Client: How does a binder grip a helical surface where small nonpolar patches lie among charged and polar side chains? My target is a putative quinol monooxygenase from Actinomyces massiliensis.

Its sequence: MITIVATFSIPEDNRERFIELAHRLAAGSRAEAGNASYRFVISREDAGVFAFIEEWADTAAVDSHNASEHFTALVPRMVELSDSAPVITQYEEV

My starting minibinder, of 92 residues: SEAAAGGLVSDEELDEFDRAIETLPVPDSSREAFEDLKEFRDELRELRRRSARSGERLTPEERKRVERLMRAIALGLELLERVIARAEERAQ

Modelled complex:
Amino acid sequence: MITIVATFSIPEDNRERFIELAHRLAAGSRAEAGNASYRFVISREDAGVFAFIEEWADTAAVDSHNASEHFTALVPRMVELSDSAPVITQYEEV
Amino acid sequence: SEAAAGGLVSDEELDEFDRAIETLPVPDSSREAFEDLKEFRDELRELRRRSARSGERLTPEERKRVERLMRAIALGLELLERVIARAEERAQ
Repeated sequence: MITIVATFSIPEDNRERFIELAHRLAAGSRAEAGNASYRFVISREDAGVFAFIEEWADTAAVDSHNASEHFTALVPRMVELSDSAPVITQYEEV
Repeated sequence: SEAAAGGLVSDEELDEFDRAIETLPVPDSSREAFEDLKEFRDELRELRRRSARSGERLTPEERKRVERLMRAIALGLELLERVIARAEERAQ
């Protein structure tokens, strides 16, 4: 099981559009066979900071996700809306 | 790399993006991503053109915009190339 936290910082004018795209991304990602969980969340400390908290079965599931149609269709636009490069970190349970 | 300075995107870089975009065999399932790439390229050209008119100075906000567009284009091209390559492998 691989946990991914992908964090985005979004300027105010772009938040409504980002949230719309993020919901589409989450819906597509949850339908993937290797996805155990895909949550879109907002920081309680900073209204411009959002994250995806993701659980994937294995590395093959992550690779399939990164090559999926919904990832390809949505993530470049979500990056275009961001203040800075997203911070993506992967974890394994200990 | 060179674009990380937040300065101007070279004419050569823009021409390379144009060539890549125009020659990609984009499958129907990737049309949305492809249209976004063209939009990002067009906006990047507009920012470059405004900078040339105003004597080269982009505002700090405009420089961040250039960086965002460059990153989005690079990612979008990388992803589309992967989709195409995987489709070609499966057709073997």

Consultant: It has to cover those patches without leaving charges stripped of both water and partners. Here the binder's third and fourth helices lie across the target's F71, T72 and P76, with salt bridges to the target's R24, R77 and E80. All structures and outcomes here are computed, and none is confirmed by experiment. Each candidate carries changes to the incumbent, the best binder so far, and is judged against it.

Client: Would a candidate with S29K, F40L, R68Q and A72V bind more weakly than the start, or more strongly?

Consultant: Far more weakly, by prediction. Beforehand, binder F40 covers target P76, R77 and E80, while binder R68 hydrogen-bonds to the target's backbone. The candidate has no reliable placement, so no single change can be blamed.

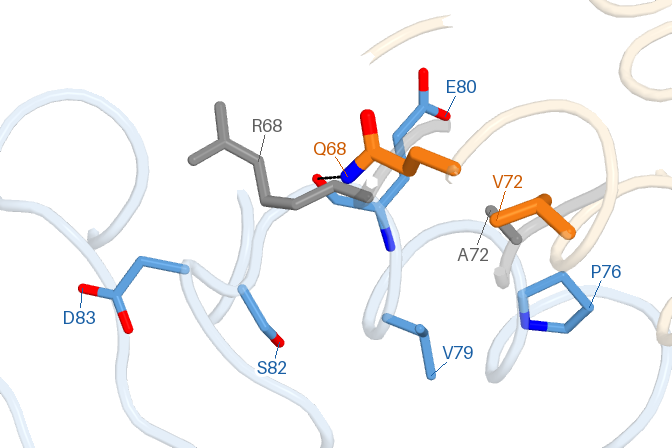
R68Q and A72V near target P76, V79, E80, S82 and D83, with old side chains gray, new ones orange and target residues blue. Only one of the repeated predictions is pictured each time, with dashes for its possible hydrogen bonds; only those that persist from model to model count as bonds in the text.

Client: Could A33I weaken the interaction?

Consultant: Unlikely; predicted binding stays similar. Alanine rests on target T72, and isoleucine also reaches target P76, while binder R86 leaves target A67. The extra bulk brings no net gain.

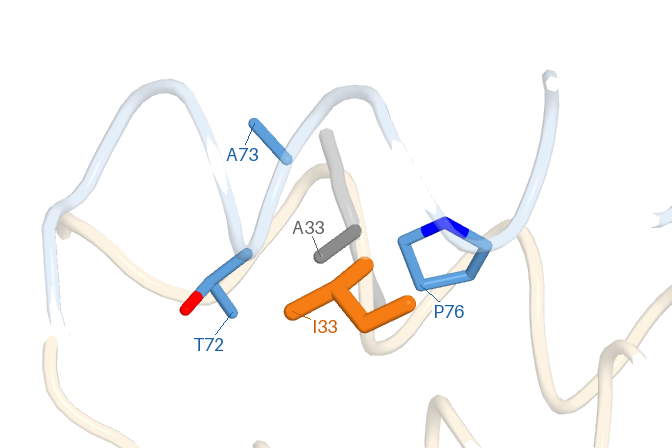
A33I beside target T72, A73 and P76.

Client: Should E39L, R65F, L79F and L80H go into affinity maturation?

Consultant: No; they are predicted to undermine binding severely. They remove salt bridges to target R77 and E80 and replace two leucines touching target T72. Any of these might matter, as no dependable pose emerges.

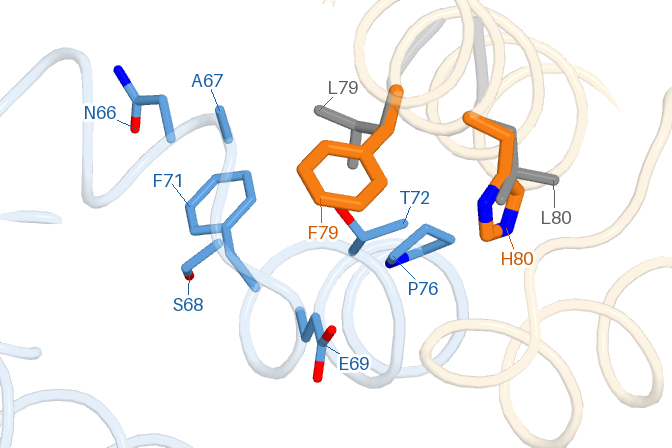
L79F and L80H, overlaid on the earlier pose, near target F71, T72 and P76.

Client: Does L79Y alone leave binding unchanged?

Consultant: No, predicted binding drops sharply. Leucine, on the fourth helix, sits against target F71, T72 and P76. Tyrosine keeps those neighbors and adds target V75, but binder L75 shifts from target V75 and P76 to V79. The larger, more polar ring probably disturbs a close fit.

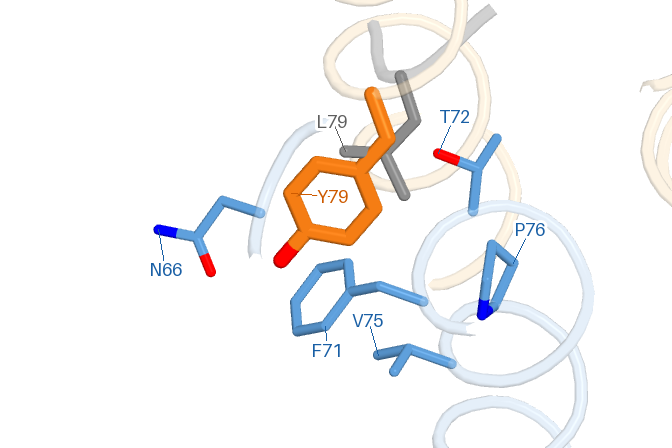
L79Y among target F71, T72, V75 and P76.

Client: Would the F40E candidate be weaker than the incumbent, or stronger?

Consultant: Much weaker, the prediction says. This third-helix position loses its packing against target P76 and R77 and puts a negative charge beside target E80. Both lost cover and repulsion plausibly contribute.

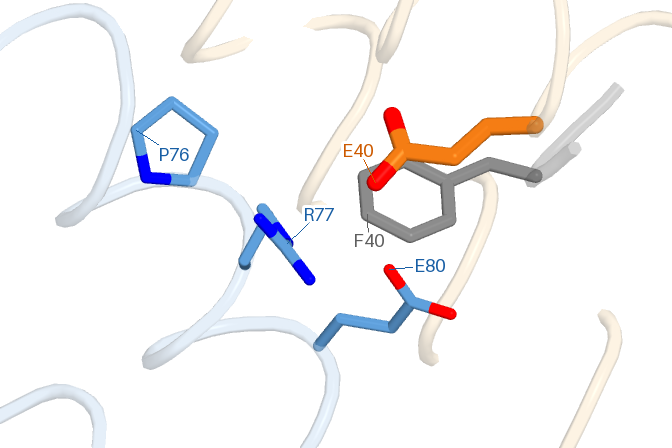
F40E facing target P76, R77 and E80.

Client: Could A33L loosen the interaction?

Consultant: Probably not; it is expected to stay about the same. Like isoleucine, leucine adds target P76 to the contact with target T72. There seems to be room here, but little reward for filling it.

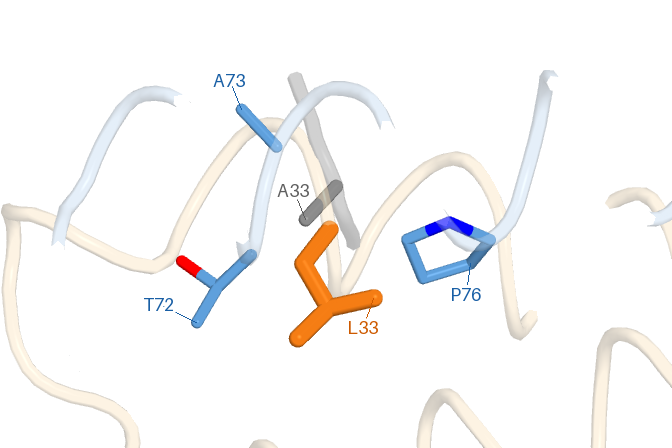
A33L beside target T72, A73 and P76.

Client: Does R68K belong in the maturation round?

Consultant: It is optional; modelled binding seems unaffected. Lysine still touches target D83 but gives up arginine's hydrogen bonds to the backbone of target E80 and S82, suggesting that they are dispensable. The start remains the incumbent.

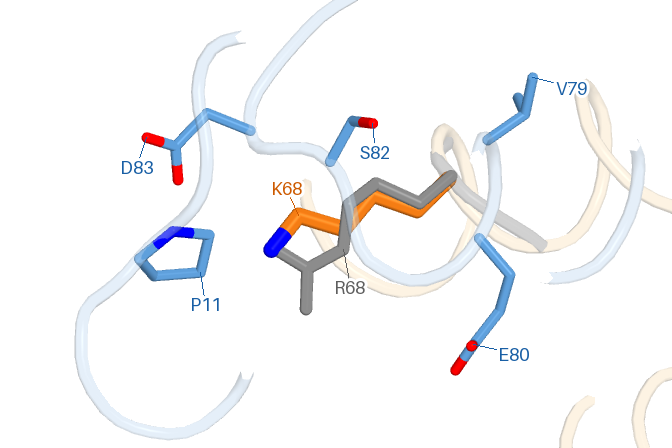
R68K near target E80, S82 and D83.

Client: Is binding the same with D36Y?

Consultant: No, predicted binding goes up. On the third helix, aspartate's salt bridge to target R77 becomes a hydrogen bond from tyrosine, with packing retained. Binder E32 takes over from binder E39 in pairing with that arginine, and binder E43 no longer sits near the like charge of target E80. The benefit may be spread over this rearrangement. D36Y is carried forward.

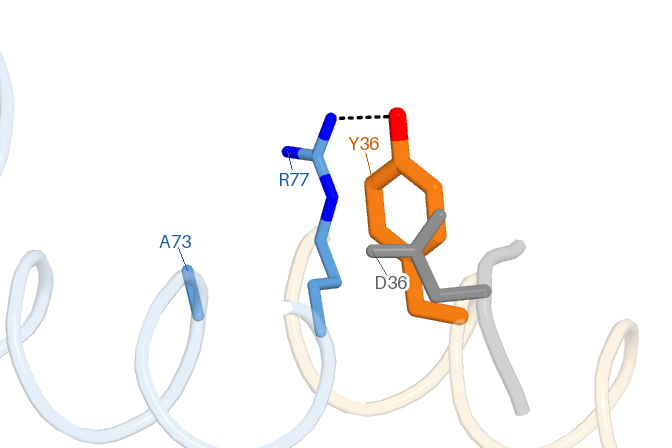
D36Y beside target A73 and R77.

Client: Would E32D, F40H, R65A and R86E together bind more weakly or more strongly?

Consultant: Far more weakly is the expectation. In the incumbent, binder E32 pairs with target R24 and R77, binder F40 and R65 meet target E80, and binder R86 touches target A67. With all four altered, the pose is too uncertain to separate their effects.

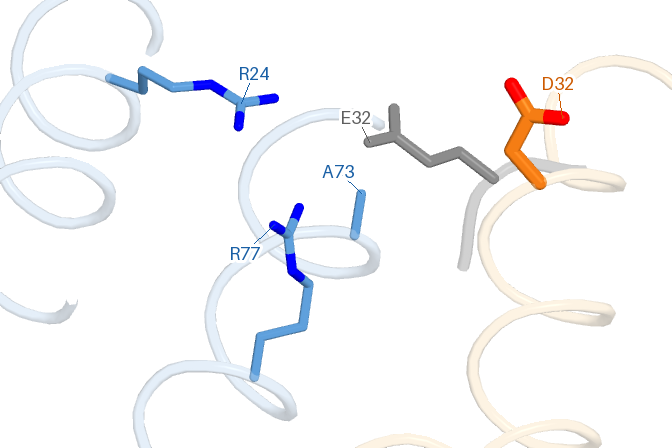
E32D, overlaid on the earlier pose, near target R24, A73 and R77.

Client: Could Y36F weaken the interaction?

Consultant: Unlikely; computed binding is similar. Phenylalanine lies against target R77 without tyrosine's hydrogen bond, so the hydroxyl appears to add little. Tyrosine stays.

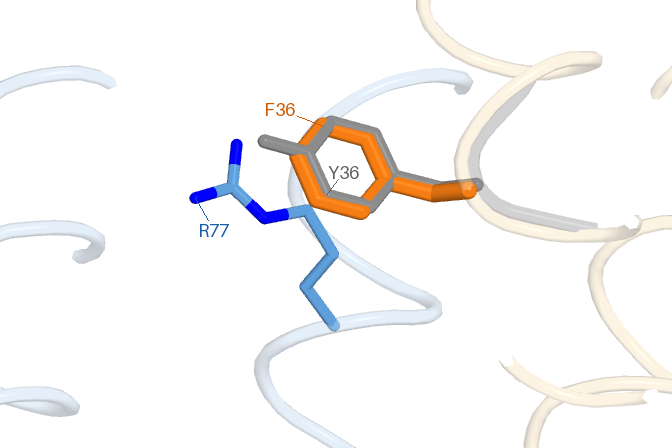
Y36F against target R77.

Client: Should E32W, A33G, V83T and R86G be taken forward?

Consultant: No; predicted binding suffers badly. The original residues bridge to target R24 and R77 and touch target T72, A73 and A67. Glycines may also destabilize both helices, but without a trustworthy pose that is conjecture.

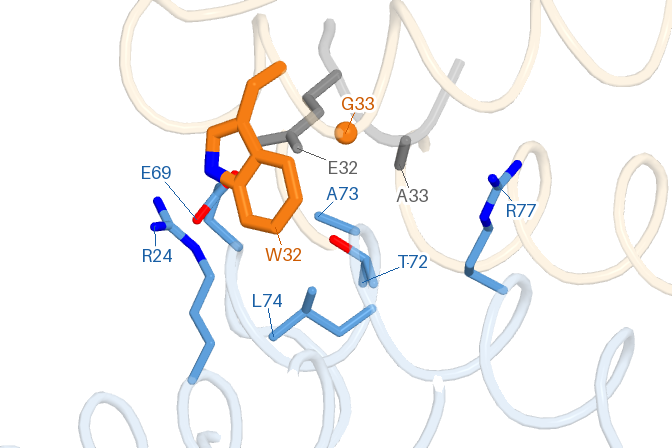
E32W and A33G near target R24, T72, A73 and R77.

Client: Do S29T, F40W, R71H and L79V leave binding unchanged?

Consultant: No, modelled binding falls steeply. Threonine gains a hydrogen bond to target E69, and tryptophan covers target P76, R77 and E80. However, histidine loses arginine's hold on target D83, S84 and A85, and valine falls short of target P76. Those losses may outweigh the gains, though none is isolated.

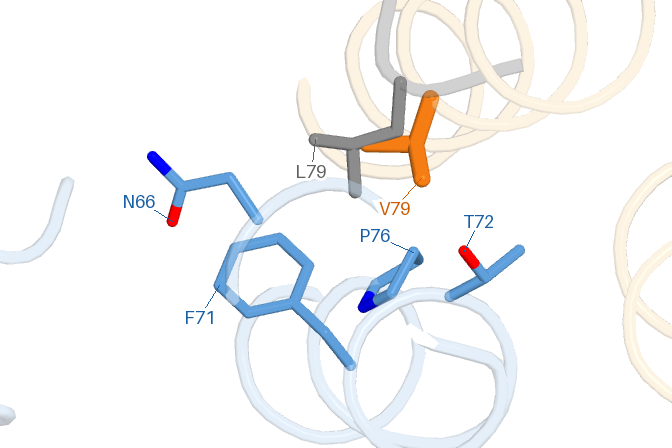
L79V near target N66, F71, T72 and P76.

Client: Would S30N, F34L, L69Y and R82F make a weaker binder or a stronger one?

Consultant: Stronger, according to the prediction. Arginine at binder position 82 only grazes target N66, whereas phenylalanine lies across target D63, N66 and A67. Binder N30, in a loop, gains a hydrogen bond to target T72, and binder Y69 settles against target E80. Binder position 34 has no lasting contact either way. The credit belongs to the group, and all four enter the incumbent.

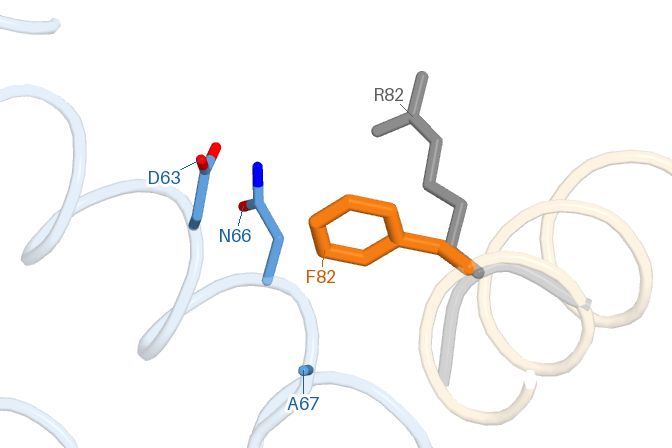
R82F beside target D63, N66 and A67.

Client: Could D18E, Y36D, S51H and L79S weaken the interaction?

Consultant: Yes, they are expected to weaken it greatly. Binder positions 18 and 51 make no steady contact. Aspartate restores a salt bridge to target R77, but has already fared worse than tyrosine. Serine hydrogen-bonds to the backbone of target N66 while losing leucine's contact with target P76. These two changes are the likelier causes.

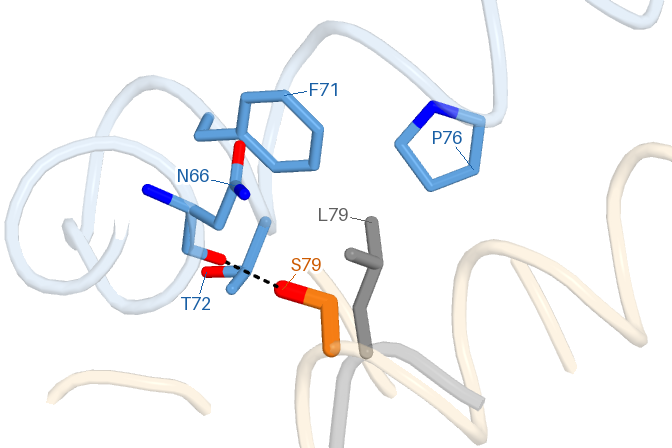
L79S near target N66, F71, T72 and P76.

Client: Should Y69K go into affinity maturation?

Consultant: Optional; predicted binding holds level. Lysine keeps tyrosine's contact with target E80 and adds a salt bridge, while binder E32 loses its bridge to target R24. An added charge pair need not bring a net gain, and tyrosine is retained.

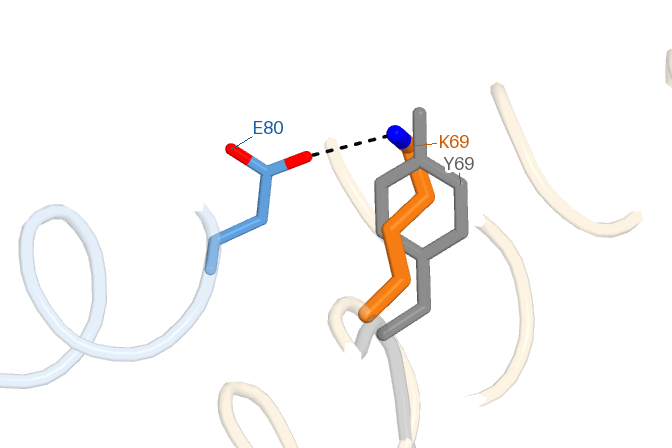
Y69K beside target E80.

Client: Does F82R leave binding as it is?

Consultant: No, computed binding goes down. Restoring arginine gives up the contacts with target D63, N66 and A67. This single reversal suggests that phenylalanine supplies at least part of its group's gain, perhaps because a flat ring can cover the carbon atoms of even a polar patch. Phenylalanine stays.

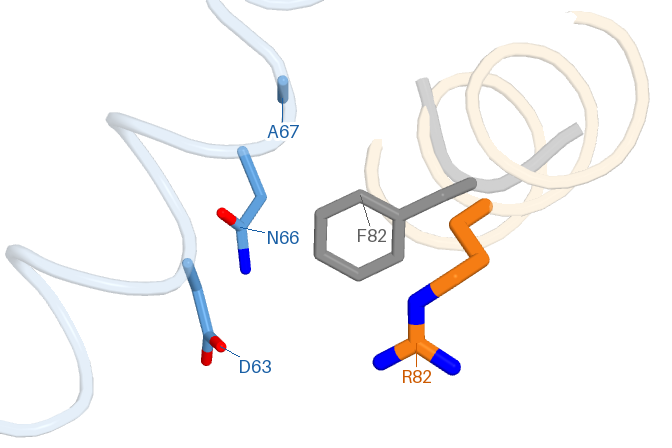
F82R near target D63, N66 and A67.

Client: Would the Y36V candidate bind more weakly than the incumbent, or more strongly?

Consultant: More strongly, as modelled, so it is kept. Valine rests against target R77 without a hydrogen bond. Binder E39 regains its salt bridge to that arginine, although binder E32 loses target R24. A compact nonpolar residue may support the arginine's stem while leaving its charged tip accessible.

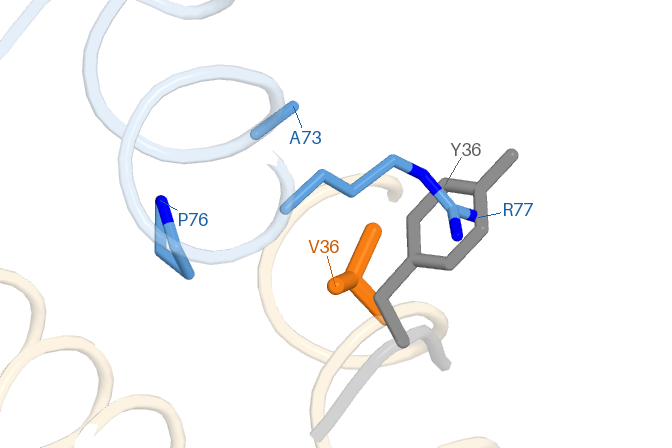
Y36V near target A73, P76 and R77.

Client: Which design comes out best overall?

Consultant: The one carrying S30N, F34L, D36V, L69Y and R82F. It is predicted to bind far better than the start, with a confidently modelled interface.

Its sequence: SEAAAGGLVSDEELDEFDRAIETLPVPDSNREALEVLKEFRDELRELRRRSARSGERLTPEERKRVERYMRAIALGLELLEFVIARAEERAQ

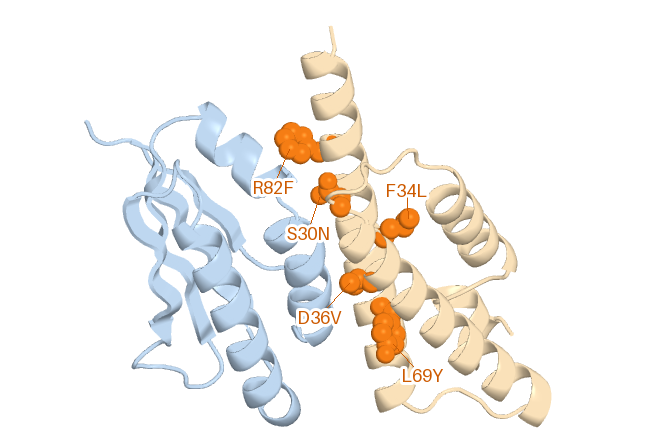
The final complex, with the target pale blue, the binder pale orange and side chains that differ from the start as orange spheres.

Client: What does this target want from a binder?

Consultant: The predictions favor well-fitted nonpolar side chains on two helices. Binder L79 suits target F71, T72 and P76, and binder F40 suits target P76, R77 and E80. Phenylalanine at binder position 82 extends the interface over target D63, N66 and A67. At binder position 36, uncharged packing against target R77 is preferred to aspartate, with valine doing best and binder E39 supplying the countercharge. Binder positions 33, 68 and 69 tolerate the single changes tried, without benefit.

The predictions disfavor an acid at binder position 40, tyrosine at 79 and arginine at 82. Other replacements at 40 and 79 also fare badly, though only in combination with further changes, so that warning is less certain. They give little reason to trade close packing for an extra hydrogen bond or salt bridge.